Student: The target is a bacterial YlxP-like protein: MIVGIANIKLKFFTPHSLKEKRQIVKSLISKIMQHNVSVAEVGENDKWQLCELGIAAVGSDKKIVDSTFNSILKQIEQDGRAEIIDINIEIL

The starting design is a 90-residue minibinder: SSLLSKEEQKELRKLIKENKDEFKKAIKKLFKKAKGGVSFAVDGVEVEFKTAQEFLDAMDKLLEEEGDNPEEAAHLLAILALAIRLELKQ

Backbone model:
């Protein structure tokens, strides 16, 4: 069993209020959970244009966990509502 | 389809029981930071924990019932690992 942790900082360009940002974040979390991961918003909760996500993945080996995180990063980029401004990935 | 073998599940249950107070502390800190709760999907069904107590109750149930749902157990363990890692980054 391999556990991976990703911390991802996001910047949004389109929201005009904290309420709009939170709607986008909730939508992104729903998409990310399609990858058999656990997701939490862990920072920047009170800012219109920022969000930090904590993501935990479990797999049979390191390559599976890495592939899961890479797919999530591509999904966020393809969604287009957020720019990824920082990524920290650890395999435990 | 199982992320954890039965032997791995037994070892992990032992580890959680032996360090229960430290794990509870880490989980409480995670939920303090996670305003919207912590969510994961099992077979396409979203499971959300809004409070640390909801998570801890689910963990206790899995520890007592011998892993009827290994995918759920793996996700609960991943959440625990996330909480511990976030505590260490203070």

How does it sit?

Tutor: The binder's first strand pairs with a target strand, binder Ser39 making a backbone hydrogen bond to target Val39. Its third helix lies across the target's sheet, from Val58 to Ile5 and Glu90. Every structure and effect here comes from comparing computed complexes, and none is measured. Each variant is judged against the parent, the best design so far.

Student: Binder Leu82, in the third helix, rests on target Ile5 and Gly54. Is leucine 82 to alanine likely to be harmful to binding?

Tutor: Yes, likely very harmful, and no reliable pose emerges. Leucine probably fills the space above the target's glycine, which alanine would leave empty.

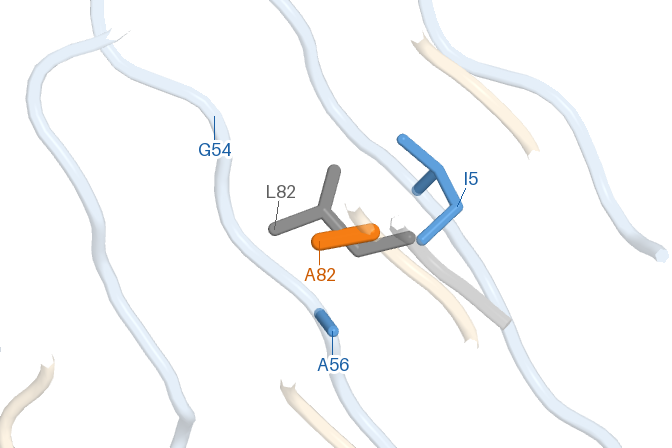
Leucine 82 to alanine by target Ile5, Gly54 and Ala56, with the old side chain gray, the new orange and target residues blue. The close-ups each come from a single predicted structure, whose polar contacts are dashed; the text counts only contacts that most of the models share.

Student: Binder Gly36, in a loop, has no consistent target contact. Would dropping glycine 36 to aspartate mean missing a better binder?

Tutor: Yes, keep it; it is predicted to bind better and becomes the parent. Binder Arg85 gains contact with target Leu92, but the aspartate itself lies near target Glu41, a like charge, so its contacts don't explain the gain.

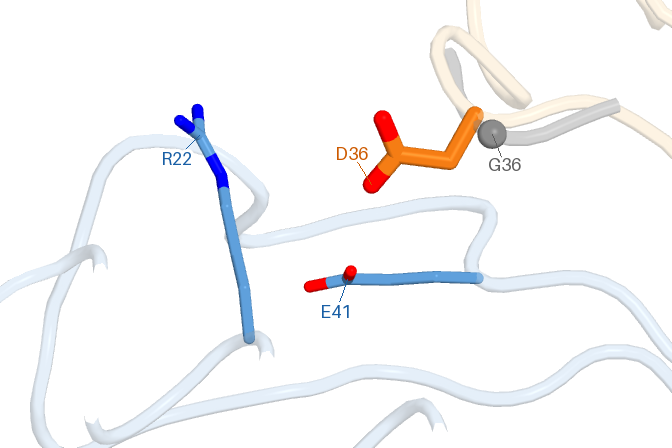
Glycine 36 to aspartate, with target Arg22 and Glu41.

Student: Binder Ile79, in the third helix, leans on target Ser38. What does isoleucine 79 to phenylalanine do to affinity?

Tutor: It lowers predicted affinity sharply, leaving no trustworthy pose. The rigid ring may be too bulky this close to the target's sheet.

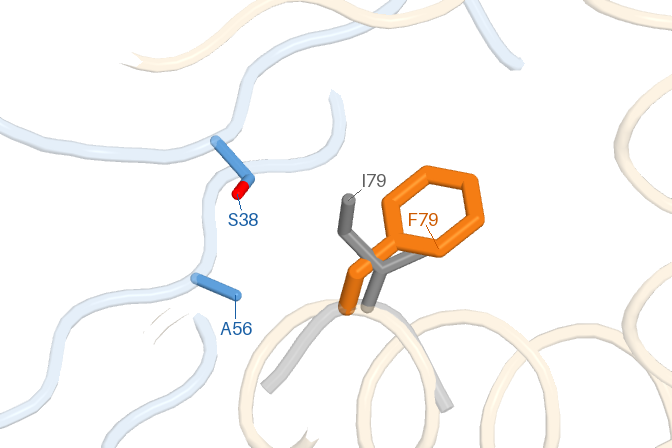
Isoleucine 79 to phenylalanine, with target Ser38 and Ala56.

Student: In that helix, binder Ala78 grazes target Val3, Ile5, Ala56 and Val58, while Arg85 forms a salt bridge with target Glu90 and touches Leu92. Is alanine 78 to lysine with arginine 85 to tyrosine deleterious?

Tutor: Yes, the pair is predicted to be strongly deleterious, with no dependable pose. It puts a charge by a nonpolar patch and removes a salt bridge, but this variant can't apportion the blame.

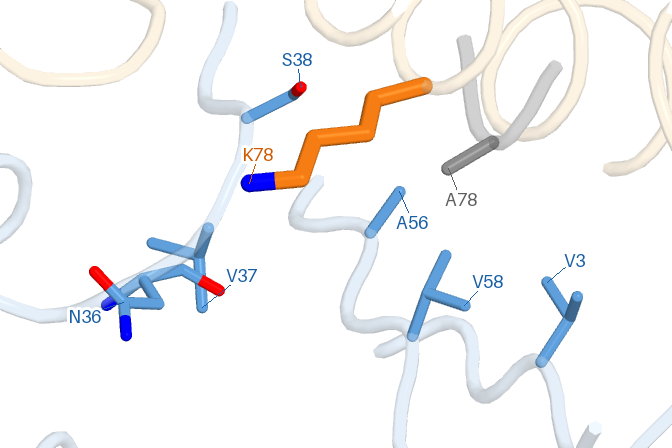
Alanine 78 to lysine, with target Val3, Ser38, Ala56 and Val58.

Student: Binder Asp43 sits in a loop without a lasting target contact. How would aspartate 43 to asparagine change engagement?

Tutor: It leaves modelled engagement about unchanged, so the parent stays. Asparagine makes no regular contact either, suggesting this charge matters little, though binder Arg85 loses target Leu92.

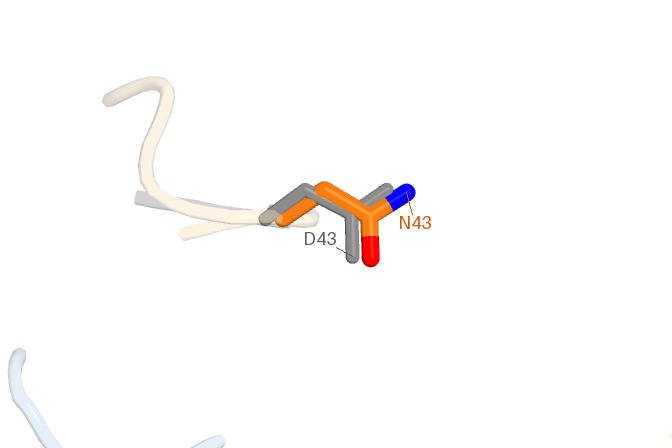
Aspartate 43 to asparagine, with no target residue close enough to draw.

Student: Binder Ser2, in the opening loop, has no stable contact, and Arg85 still meets target Glu90 and Leu92. Is serine 2 to asparagine with arginine 85 to tyrosine likely to be harmful?

Tutor: No, likely beneficial, and both edits carry forward. Asn2 finds no regular partner, Tyr85 lies against target Ile5, Asn7 and Glu90, and binder Lys35 gains a salt bridge to target Asp46. A broad ring covering the sheet may repay the lost bridge to Glu90, though neither edit is isolated.

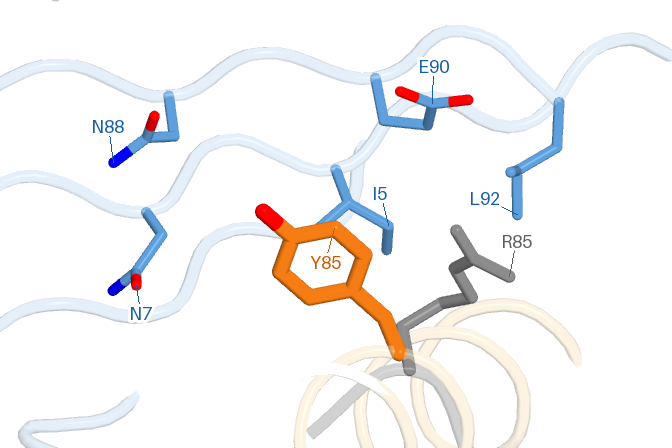
Arginine 85 to tyrosine, with target Ile5, Asn7, Asn88, Glu90 and Leu92.

Student: Binder Lys35 has that bridge from its loop, and Ala41, on the first strand, just reaches target Met33. I'm tempted to drop lysine 35 to proline with alanine 41 to methionine. Would I miss a better binder?

Tutor: Yes, predicted binding improves, making this the parent. Pro35 rests on target Asn45 and Met41 on target Met33, although the bridge goes, as does binder Lys33's backbone hydrogen bond to target Asn45. A stiffer loop, added hydrophobic contact or both could be responsible.

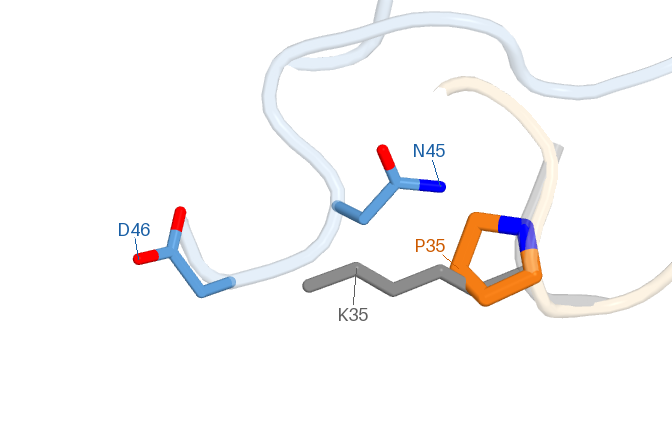
Lysine 35 to proline, with target Asn45 and Asp46.

Student: Binder Leu30, in the first helix, brushes target Val42, and binder Val38, on the first strand, sits against target Ala40. What does leucine 30 to arginine with valine 38 to glutamate do to affinity?

Tutor: Predicted affinity falls steeply, and no convincing pose remains. Both edits put charges against nonpolar target residues, where shedding water is probably costly, but either could dominate.

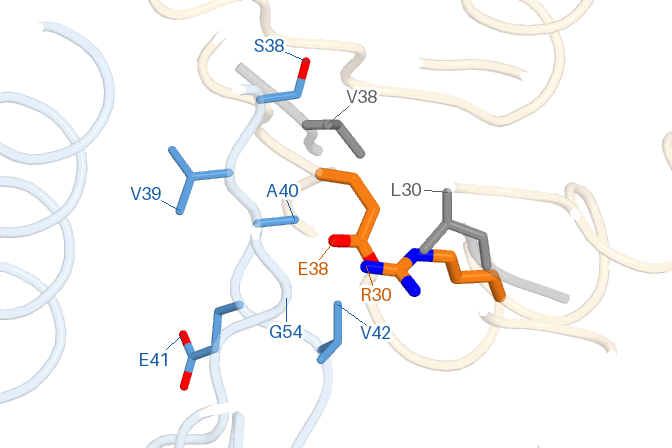
Valine 38 to glutamate and leucine 30 to arginine, laid onto the parent's pose, with target Ala40, Glu41 and Val42.

Student: Binder Ala34, in a loop, skims target Ala40, Glu41 and Val42, while Ala78 rests on target Ala56. Is alanine 34 to valine with alanine 78 to tryptophan deleterious?

Tutor: Yes, severely so in the prediction. Val34 meets target Val42 and Gly43, and Trp78 covers target Ser38, Ala56, Ala57 and Val58. But the pose shifts, and binder Lys33 and Pro35 lose target Val42 and Asn45. The combined bulk may push the binder out of place.

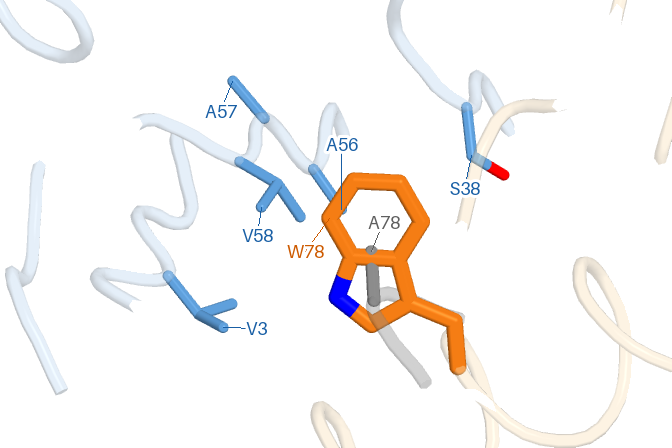
Alanine 78 to tryptophan, with target Val3, Ser38, Ala56, Ala57 and Val58.

Student: In the third helix, binder Glu71 lightly touches target Asn36, and Tyr85 lies on target Ile5 and Glu90. How would glutamate 71 to glutamine with tyrosine 85 to phenylalanine change engagement?

Tutor: It greatly weakens modelled engagement. Gln71 holds no contact, and Phe85 meets target Asn7 instead of Ile5 and Glu90. Tyrosine's hydroxyl may suit this partly polar patch, but the edit at 71 could also matter.

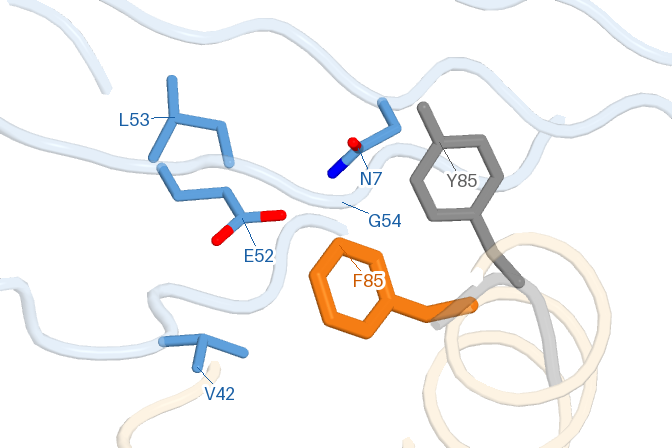
Tyrosine 85 to phenylalanine, the parent laid onto the new pose, with target Asn7, Val42, Glu52 and Gly54.

Student: Binder Ala78 still rests on target Ala56. Is alanine 78 to lysine, alone, likely to be harmful?

Tutor: Yes, likely very harmful on this parent, with no credible pose. A long, charged side chain may be awkward to accommodate here, though there are no contacts to confirm that.

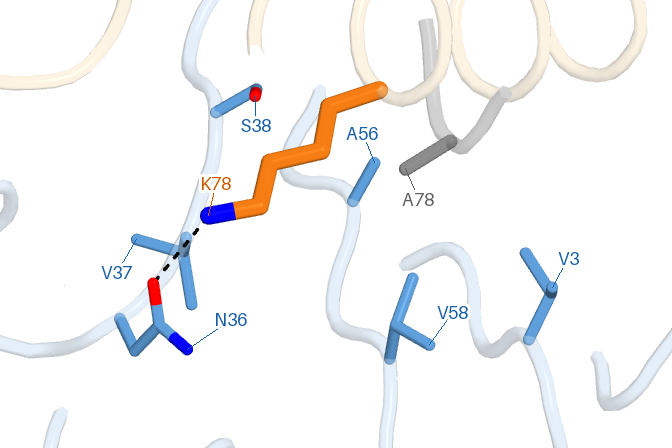
Alanine 78 to lysine, with target Val3, Asn36, Ser38, Ala56 and Val58.

Student: Binder Glu46, on the second strand, lies against target Met33. Would dropping glutamate 46 to proline mean missing a better binder?

Tutor: Yes, keep it; it is expected to bind better and becomes the parent. Proline only grazes Met33, and binder His75 loses a hydrogen bond to target Asn36, so the contacts offer little explanation. Removing a charge beside methionine might help.

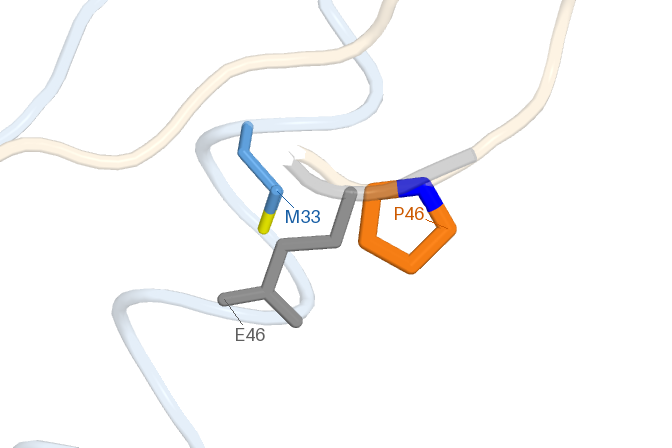
Glutamate 46 to proline, with target Met33.

Student: Binder Asp68, in a loop, has no persistent target contact. What does aspartate 68 to tyrosine do to affinity?

Tutor: It lowers predicted affinity. Tyrosine finds no partner either, so the effect seems indirect: binder Leu77 trades target Val58 for Met1, and binder Glu8 loses target Met1.

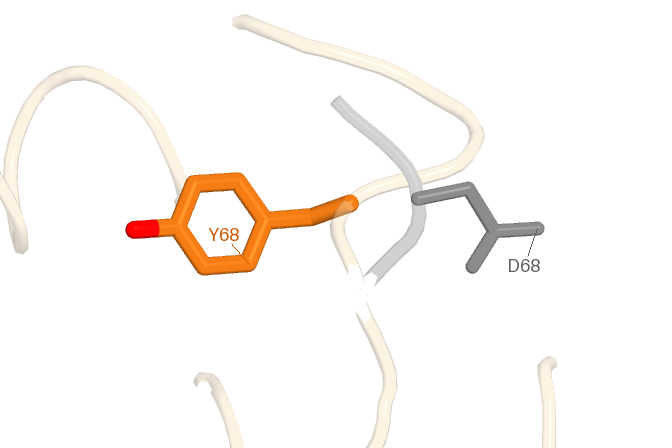
Aspartate 68 to tyrosine, with no target residue near enough to draw.

Student: Binder Leu77, in the third helix, nestles against target Val3 and Val58. Is leucine 77 to tryptophan deleterious?

Tutor: Yes, it is predicted to be. Tryptophan keeps neither contact, although binder Glu8 gains a hydrogen bond to the backbone of target Met1. The large ring probably can't settle against the valines as leucine does.

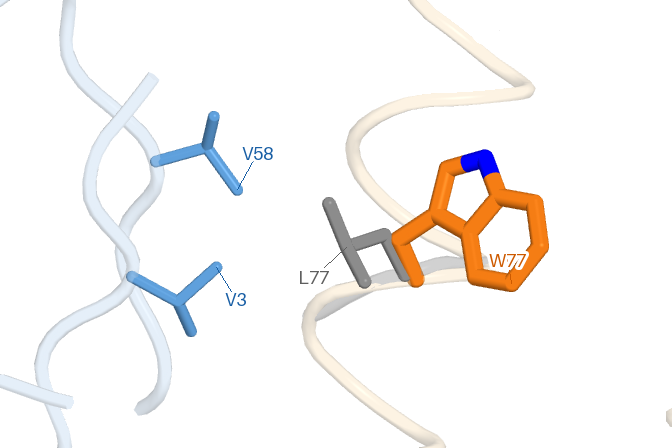
Leucine 77 to tryptophan, with target Val3 and Val58.

Student: Binder Ala34 still skims target Ala40, Glu41 and Val42. How would alanine 34 to leucine change engagement?

Tutor: It weakens predicted engagement. Leucine presses on target Ala40 and Val42, but binder Lys33 loses Val42, as it does in the variant with valine at 34. Extra bulk here seems to displace a neighbor.

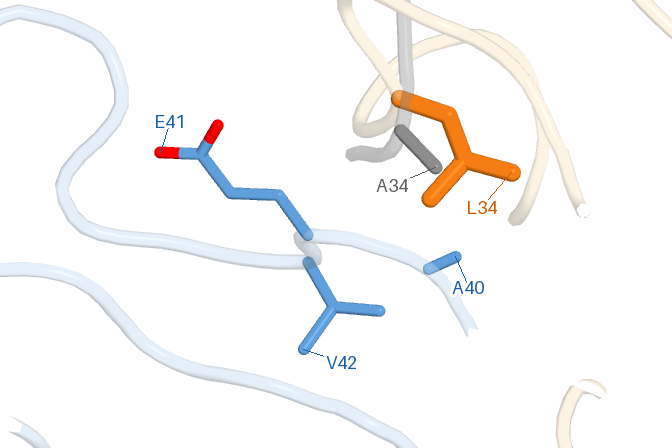
Alanine 34 to leucine, with target Ala40, Glu41 and Val42.

Student: The parent now carries Pro46, with Ala78 still on target Ala56. Is alanine 78 to lysine likely to be harmful here?

Tutor: No, likely neutral, so the parent stays. Lysine runs along target Ala56, Ala57 and Val58 and hydrogen bonds to the backbone of target Asn36. Binder Pro46 sits closer on target Met33, but binder His75 and Ile79 lose their hold on target Ser38, and His75 on Val37. Gains and losses may cancel. The contacts don't show why lysine fares so differently without Pro46, so this tolerance may be fragile.

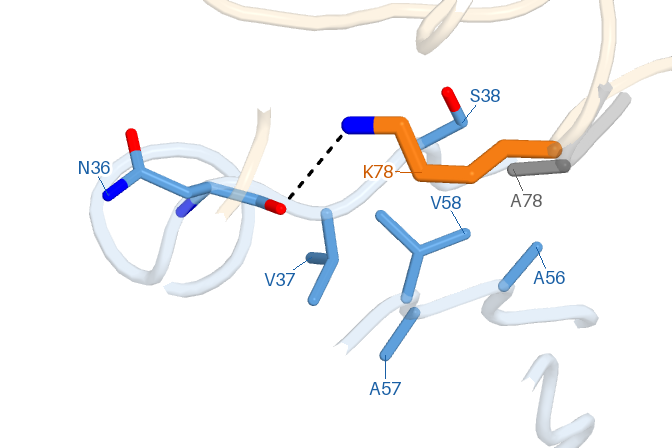
Alanine 78 to lysine, with target Asn36, Val37, Ser38, Ala56, Ala57 and Val58.

Student: Which design is best overall?

Tutor: The current parent, with Asn2, Pro35, Asp36, Met41, Pro46 and Tyr85. It is predicted to bind far better than the start, with a confidently modelled interface: SNLLSKEEQKELRKLIKENKDEFKKAIKKLFKKAPDGVSFMVDGVPVEFKTAQEFLDAMDKLLEEEGDNPEEAAHLLAILALAIYLELKQ

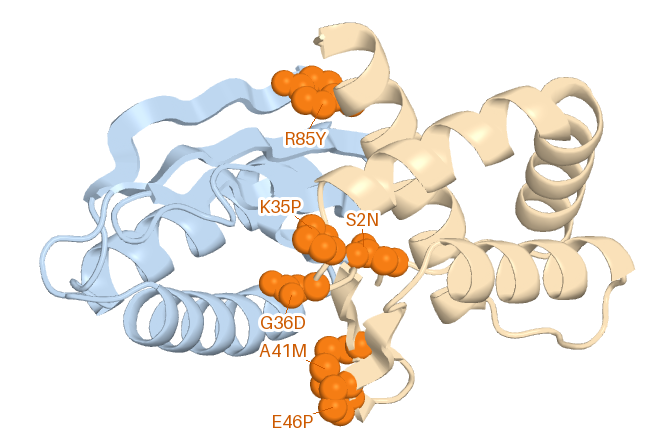
The final complex, target pale blue and binder pale orange, with side chains that differ from the start as orange spheres.

Student: What does this target want from a binder?

Tutor: The predictions favor a strand paired with target Val39 and a helix laying fitted hydrophobic side chains across the sheet. That means binder Leu82 over target Ile5 and Gly54, Ile79 on target Ser38, and Leu77 on target Val3 and Val58. Small alanines are the safest choices at binder 34 and 78.

The favored design also has Tyr85 over target Ile5, Asn7 and Glu90, Val38 on target Ala40, Met41 on target Met33 and Pro35 on target Asn45, though none of these is tested alone. Pro46 and Asp36 each improve predicted binding for less obvious reasons.

The predictions argue against shrinking binder 82, large rings at 77 and 79, extra bulk at 34, tyrosine at 68, and charging 30 and 38 together. They favor a close fit over added bulk, since larger side chains can gain contacts while their neighbors lose them.